# Designing a minibinder against an Actinomycetes ABC transporter-related protein

The target was an ABC transporter-related protein from Actinomycetes.

Target sequence: MIEVEGLCKRRGGRFVVRELGFRVGAGRVTAFLGPNGAGKSTTLRVLLGLDRADSGRALVRGVPYARLRWPLRVVGAVLEDGAHPARSGRGHLGWVARSNGIALSRVSEVLGVAGLSDFGGVRVGAYSLGMRRRLAVACALLGEPEVLVLDEPLNGLDPEGIRWLRRVVREFADSGGAVLLSSHLVAEAEAVADDVVVVDRGRLVASGTVAEVVGARGSLEEAFFALTGGAA

Starting binder sequence: GMTKKEFKEKMKELEEDFKLNVIDFFEELKKIQDNSGLDDVQLNYHLRMLEMYLRAIKAVQKEIIELIKEYYQ

Modelled complex:
């Protein structure tokens, strides 16, 4: 579903991503782990057609994102809270559906998934952080995509929000979808992930199933600490 | 049938959505005008956003016409 091959990206003359390669399979949740500043968001921005790579490539269903005719029907993404504060939650989802040829019946469906059905008429400017995150995930699901790409989706959520997000992500993968989620919250990511890609300083440090990366250590968090600059 | 109150409330929502899409279109256009250093990927993103706002405007316009037809039938 997702293929990253030899990806390099510089900012201000410094490499932020350095020959990064990994794959994300259908039906799998892949946690993309690394310290803040390790190149995670830059990689996702290249994958989603927001930044140009200096070399290498990032593919979704075998093509660059920019070549997808209706990208929101293939890839659902959460990078930032992008809803206009003056729009209602329903108004935002309606805008995205209308602009991408998605049936308006999907708006009610994804509001339900997000637990926002009773708040659809409320302006986004009045939403809590948790409500805005739920709206962003609802929007990512709107086009019935095959792939979810989530940048730090667990960050800032209370325990209820984390459980909700894990359930959404797990159900999406169990239905055959591919999920790539970035995180520096390793223990929380371990609870939902099938596979792990660990990056540090823009480079791949380890990849494999959770069990493979954990190895003889007690947890993914212990393995992560040993693999990243905190241990070396 | 639809009441006068229902018609006015639905029309107000559509009007506001239409206005927001127009505002957002011109704000996106300004981002393009203010940044002379866009690469091809960034330009493609902004062009897609302009297209999305235009498609949304056209959809809302159609809904406004249909609402008027429904109320006056």
């Amino acid at each position: 579903m997702i293929e990253v091959e030899g990806l390099c990206k510089r900012r201000g003359g410094r490499f932020v991503v350095r020959e990064l390669g990994f794959r994300v399979g259908a039906g799998r949740v892949t946690a993309f782990l690394g310290p803040n500043g390790a190149g995670k968001s830059t990689t996702l921005r290249v994958l989603l057609g927001l930044d140009r790579a200096d070399s290498g490539r990032a593919l979704v269903r075998g093509v660059p994102y920019a070549r997808l005719r209706w990208p929101l029907r293939v890839v659902g993404a959460v990078l930032e809270d992008g809803a206009h504060p003056a729009r209602s939650g329903r108004g935002h989802l309606g805008w995205v559906a209308r602009s991408n040829g998605i049936a308006l019946s999907r708006v009610s469906e994804v509001l339900g998934v997000a637990g926002l059905s009773d708040f659809g008429g409320v302006r986004v400017g009045a939403y809590s952080l948790g409500m805005r995150r739920r709206l962003a995930v609802a929007c990512a699901l709107l086009g019935e995509p095959e792939v979810l790409v989530l940048d730090e989706p667990l960050n800032g959520l209370d325990p209820e929000g984390i459980r909700w997000l894990r359930r959404v992500v797990r159900e999406f993968a169990d239905s055959g979808g591919a999920v790539l989620l970035s995180s520096h919250l390793v223990a929380e990511a371990e609870a939902v992930a099938d596979d792990v890609v660990v990056v540090d300083r823009g480079r791949l440090v380890a990849s494999g199933t959770v069990a493979e990366v954990v190895g003889a250590r007690g947890s993914l968090e212990e393995a992560f600490f040993a693999l990243t600059g905190g241990a070396a | 049938g639809m009441t006068k109150k229902e018609f006015k409330e639905k029309m107000k929502e559509l009007e506001e959505d239409f206005k927001l899409n127009v505002i957002d279109f011109f704000e996106e256009l300004k981002k393009i005008q203010d940044n002379s250093g866009l690469d091809d990927v960034q330009l493609n993103y902004h062009l897609r956003m302009l297209e999305m706002y235009l498609r949304a405007i056209k959809a809302v316009q159609k809904e406004i016409i249909e609402l008027i037809k429904e109320y006056y039938q």

All structures here were predicted, and every binding outcome was computed from them rather than measured.

## 1. Mutant M49H

M49H, in the binder's second helix, decreased predicted affinity. Met49 had rested against the target's Trp95, whereas histidine found no stable partner, and binder Asp39 also lost touch with target Arg52. A polar ring was probably a poor substitute for a flexible, hydrophobic chain beside tryptophan.

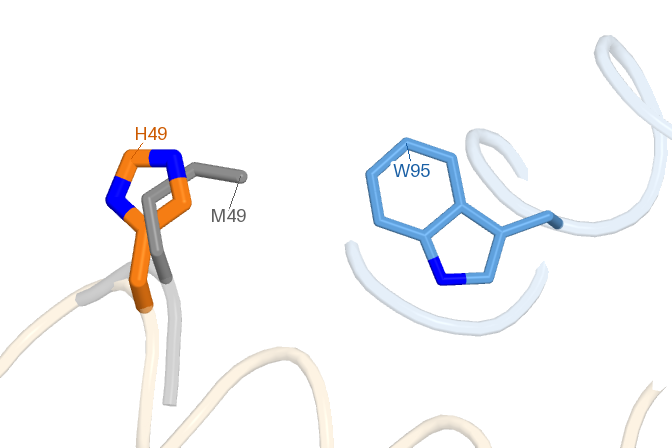
M49H beside target Trp95, with the old side chain in gray, the new one in orange and the target in blue. These views use one predicted model apiece and draw its polar contacts as dashes; the discussion ignores those that don't recur across predictions.

## 2. Mutant M49W

Predicted affinity fell sharply with M49W. The binder could no longer be placed reliably, so no new contacts could be read. Tryptophan is hydrophobic, but it may have been too bulky for the space methionine occupied against target Trp95.

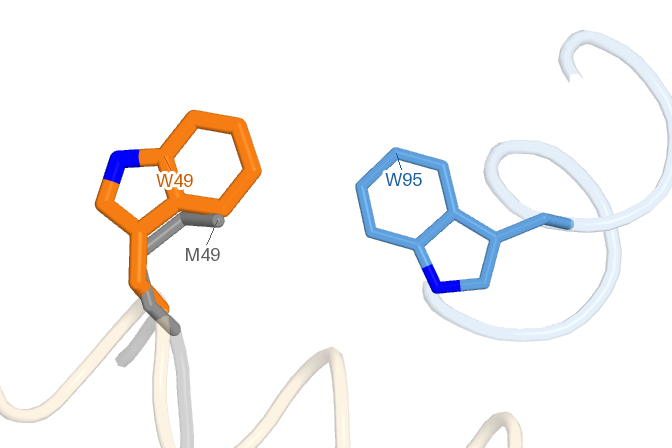
M49W shown with target Trp95.

## 3. Mutant M49I/M52H

Pairing two second-helix substitutions, M49I/M52H, caused a large decrease in predicted affinity. Both methionines had lain against target Trp95, with Met52 also reaching target Ser99, and the mutant had no dependable binding mode. Branched isoleucine and polar histidine may have fitted this surface poorly, but their effects could not be separated.

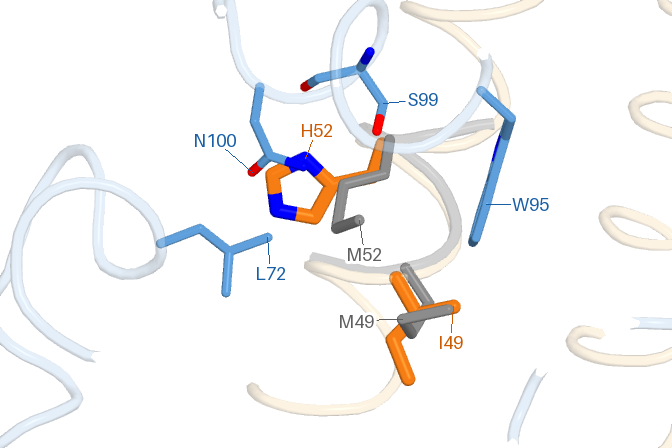
M49I/M52H among target Leu72, Trp95, Ser99 and Asn100.

## 4. Mutant D40T

D40T, at the start of the second helix, lowered predicted affinity. Asp40 had formed a salt bridge with Arg52 in a target loop. Neutral threonine only grazed that arginine, and neighboring binder Asp39 lost its contact with it too, suggesting that the negative charge helped secure this end of the helix.

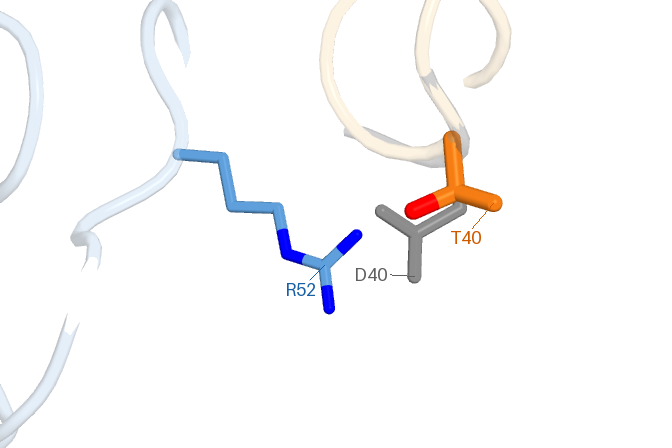
D40T next to target Arg52.

## 5. Mutant Y53M

With Y53M in the second helix, predicted affinity decreased. Methionine still met target Trp95, as tyrosine had, but the binder lost contacts elsewhere: Asp17's salt bridge to target Arg87, Asn21's hydrogen bond to Trp95, and Val41's packing against target Leu50. The rigid aromatic ring may have helped hold the wider interface in position.

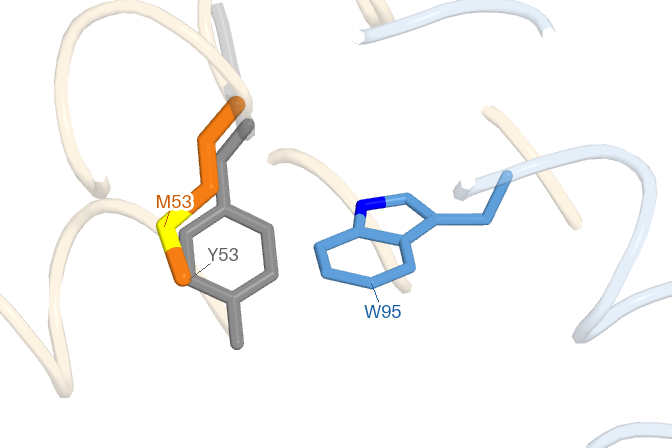
Y53M alongside target Trp95.

## 6. Mutant E63Q

E63Q, late in the second helix, greatly reduced predicted affinity. Glu63 had both lain along target Arg98 and formed a salt bridge with it; with glutamine, no trustworthy complex emerged. Because glutamine keeps roughly the same shape, the lost charge was the likely cause.

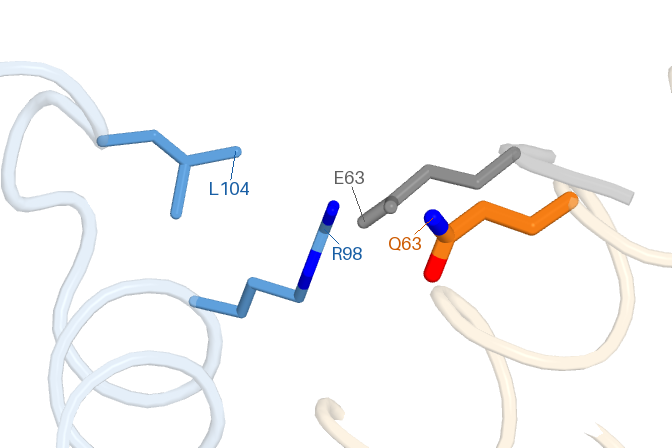
E63Q with target Arg98 and Leu104.

## 7. Mutant L14M

Predicted affinity was essentially unchanged by L14M in the first helix, and the substitution was not kept. Leu14 had only brushed target Arg98, and methionine made no lasting contact, consistent with a position on the fringe of the interface.

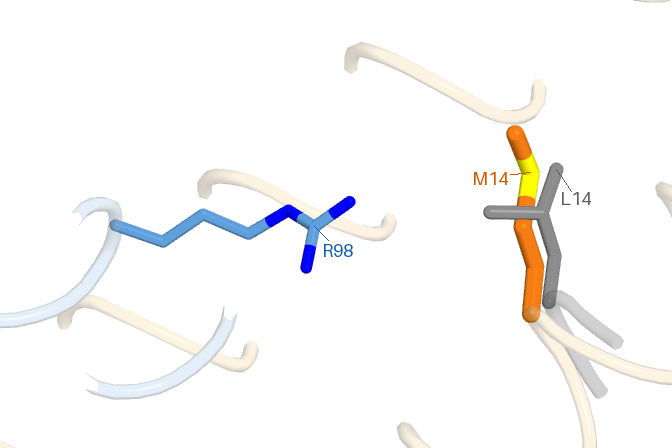
L14M shown with target Arg98.

## 8. Mutant E63G

E63G brought a steep drop in predicted affinity. Glycine removed both the packing and the salt bridge with target Arg98, and the binder's placement became uncertain. Glycine can also destabilize helices, but the missing charge, shared with E63Q, offered the simpler explanation.

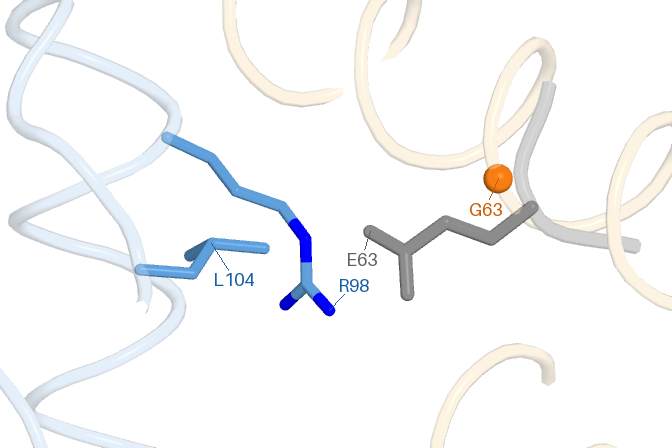
E63G with target Arg98 and Leu104.

## 9. Mutant R55P

Introducing R55P midway along the second helix decreased predicted affinity severely. Arg55 had leaned on target Trp70 and Ser99 and hydrogen-bonded to the Ser99 backbone. The mutant yielded no reliable arrangement. Proline cannot donate that bond and tends to kink helices, so either effect could have contributed.

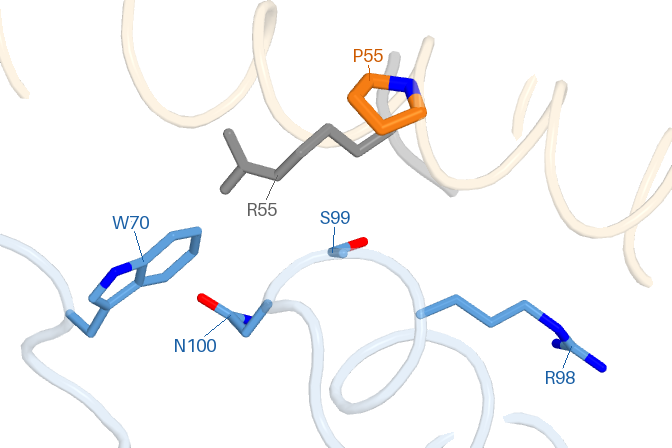
R55P among target Trp70, Arg98, Ser99 and Asn100.

## 10. Mutant A56K

A large decrease in predicted affinity followed A56K, also in the second helix. Ala56 had lightly touched target Trp95, Arg98 and Ser99, while the lysine version could not be positioned with confidence. A long, positive side chain may have crowded this spot or been repelled by Arg98.

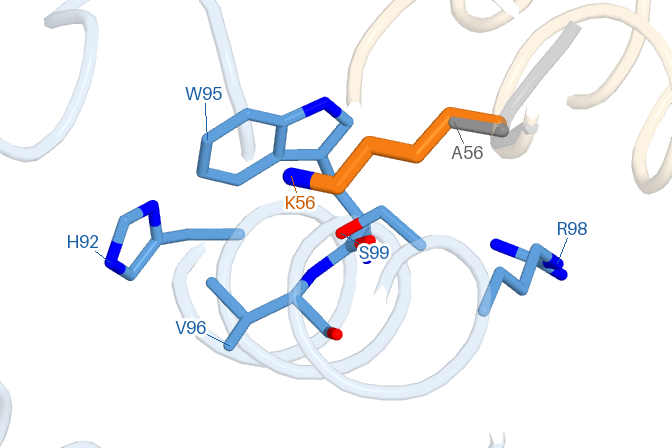
A56K laid onto the earlier design's pose, with target His92, Trp95, Val96, Arg98 and Ser99.

## 11. Mutant Y45F/Y53R

Y45F/Y53R, both in the second helix, decreased predicted affinity, leaving the starting design as the current lead. Phe45 preserved tyrosine's contact with target Leu50. Arg53 still lay against target Trp95 but brought a positive charge near target Arg87, and binder Asp39 parted from target Arg52. Repulsion was a plausible cause, although neither substitution was tested alone.

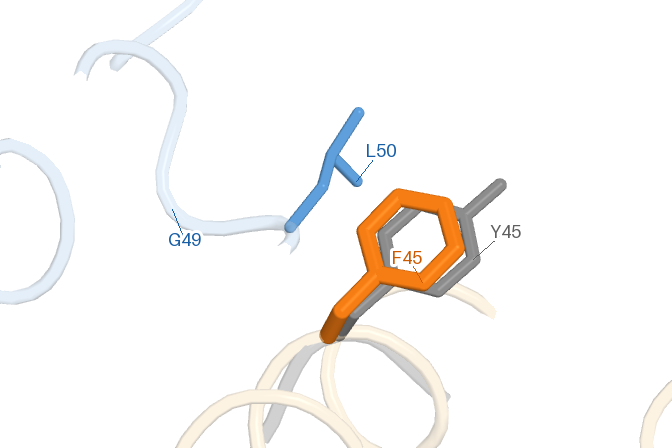
Y45F beside target Gly49 and Leu50.

## 12. Mutant Q42K

Q42K, early in the second helix, increased predicted affinity, and this mutant became the current lead. Gln42 had scarcely reached target Leu50 and Asp51, whereas lysine formed a salt bridge with Asp51. Together with the bridge from binder Asp40 to target Arg52, this appeared to match adjacent opposite charges on the target loop.

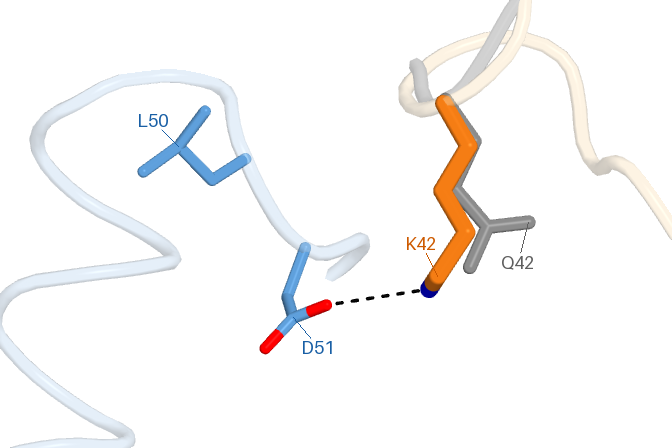
Q42K facing target Leu50 and Asp51.

## 13. Mutant R48L/Y53E

Adding R48L/Y53E to the current lead's second helix sharply decreased predicted affinity. Arg48 had hydrogen-bonded to the backbone of target Ala66 and Leu68 and pressed against Ala66 and Pro71; leucine, whose side chain cannot donate hydrogen bonds, held no contact. Glu53 stayed against target Trp95, but binder Met52 lost that ring and binder Val41 lost target Gly49. Removing the arginine probably mattered, though replacing the aromatic ring with an acid may have too.

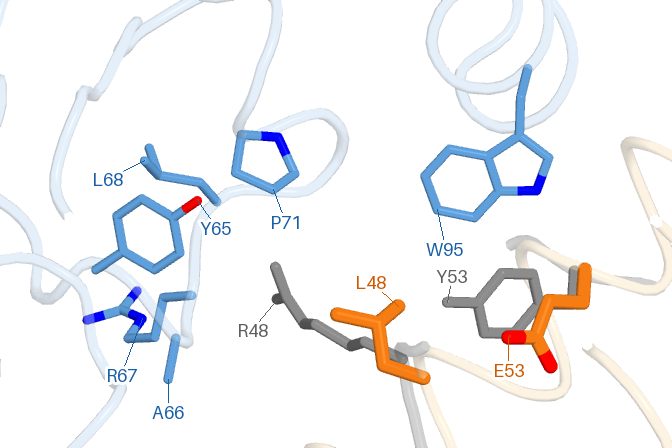
R48L/Y53E with target Tyr65, Ala66, Arg67, Leu68, Pro71 and Trp95.

## 14. Mutant N21D

Predicted affinity rose with N21D in the first helix, which joined Q42K in the current lead. Asparagine's hydrogen bond to target Arg87 became a salt bridge. Aspartate is nearly the same size, so the gain most likely came from placing a negative charge beside the arginine.

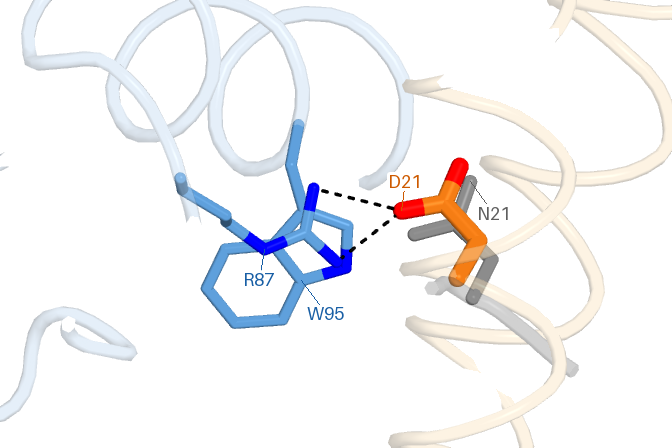
N21D near target Arg87 and Trp95.

## 15. Mutant Y45N

Y45N left predicted affinity about level with the current lead and was not carried forward. Tyrosine's packing against target Leu50 gave way to a hydrogen bond with the backbone of target Gly49, while binder Val41 lost contact with that glycine. The gains and losses may have roughly canceled.

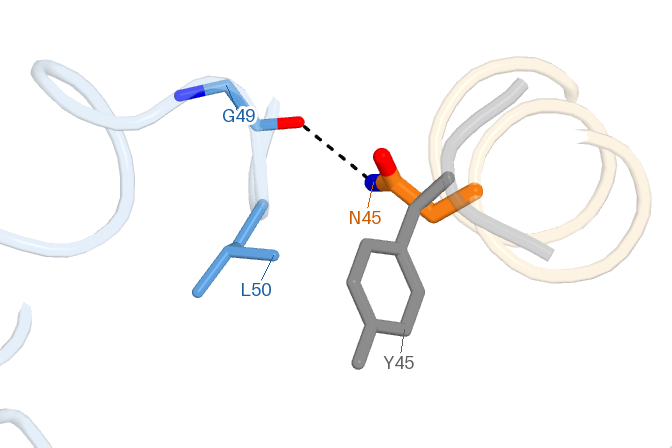
Y45N beside target Gly49 and Leu50.

## 16. Mutant L20F/D39L

L20F/D39L, in the first helix and the connecting loop respectively, reduced predicted affinity and was set aside. Phe20 sat against target Ala86 and Arg87, as leucine had. Asp39 had only skimmed target Arg52, and Leu39 had no consistent partner. Nearby, binder Asp40 and Lys42 lost their salt bridges, and binder Val41 slipped off target Gly49. Those losses hinted at a disturbed binder loop, but a contribution from Phe20 could not be excluded.

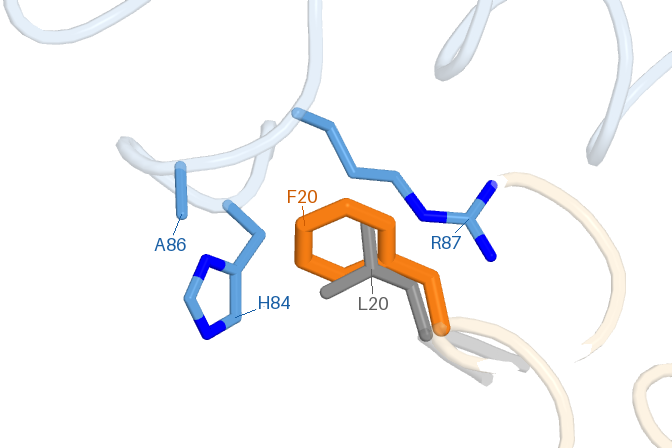
L20F with target His84, Ala86 and Arg87.

## 17. Mutant D24E/Y53F

With one substitution in each helix, D24E/Y53F increased predicted affinity and became the current lead. Glu24 kept aspartate's salt bridge to target Arg87 and also reached target His84, presumably through its extra length. Phe53 retained the contact with target Trp95, suggesting that tyrosine's hydroxyl was dispensable. The gain could be credited only to the pair.

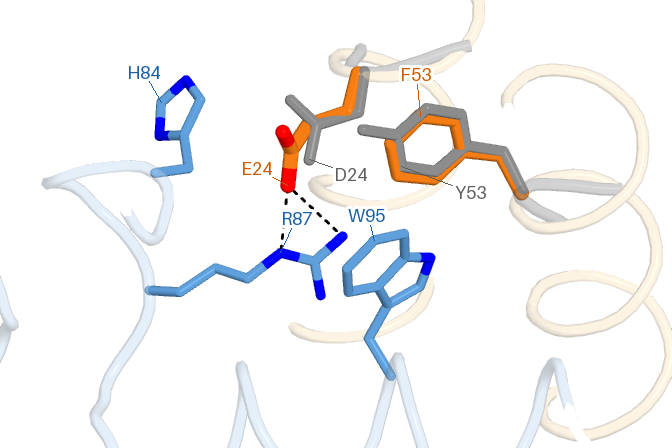
D24E/Y53F with target His84, Arg87 and Trp95.

## The final design

The best design overall carried N21D/D24E/Q42K/Y53F. Its predicted affinity was far higher than that of the starting binder, and its interface was modelled with confidence.

Final binder sequence: GMTKKEFKEKMKELEEDFKLDVIEFFEELKKIQDNSGLDDVKLNYHLRMLEMFLRAIKAVQKEIIELIKEYYQ

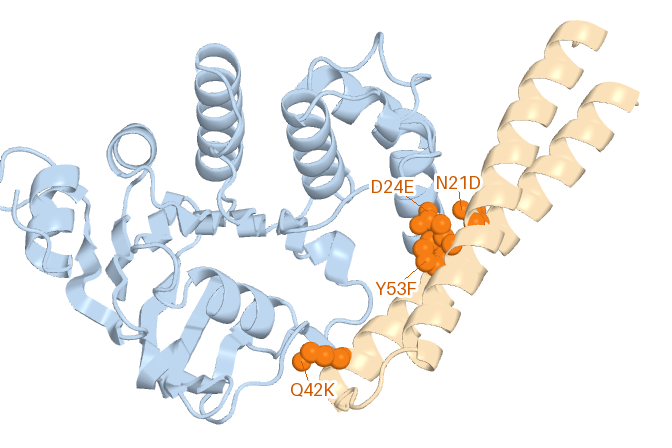
The whole final complex, with the target in pale blue, the binder in pale orange and the N21D/D24E/Q42K/Y53F side chains as orange spheres.

## What this target wants from a binder

The predictions favored a closely fitted hydrophobic patch around target Trp95, made of binder Met49, Met52, Phe53 and Ala56. Flexible methionine fared best at position 49, an aromatic ring at 53, and alanine over lysine at 56. Beside this patch, binder Arg48 and Arg55 hydrogen-bonded to the target backbone and seemed worth preserving, although Arg48, like Met52, was changed only in a pair, and Arg55 only to proline.

Around that center, the predictions favored complementary charges: binder Asp21 and Glu24 for target Arg87, binder Asp17 and Glu63 for target Arg98, and binder Asp40 and Lys42 for target Arg52 and Asp51, respectively. Binder Glu13 also paired with target Arg90 in the final model. Binder positions 14 and 45 each tolerated a substitution.

The changes to avoid in the binder, by these predictions, were neutralizing Glu63 or Asp40, putting histidine or tryptophan at 49, placing a long positive side chain at 56, and introducing proline in the middle of the second helix.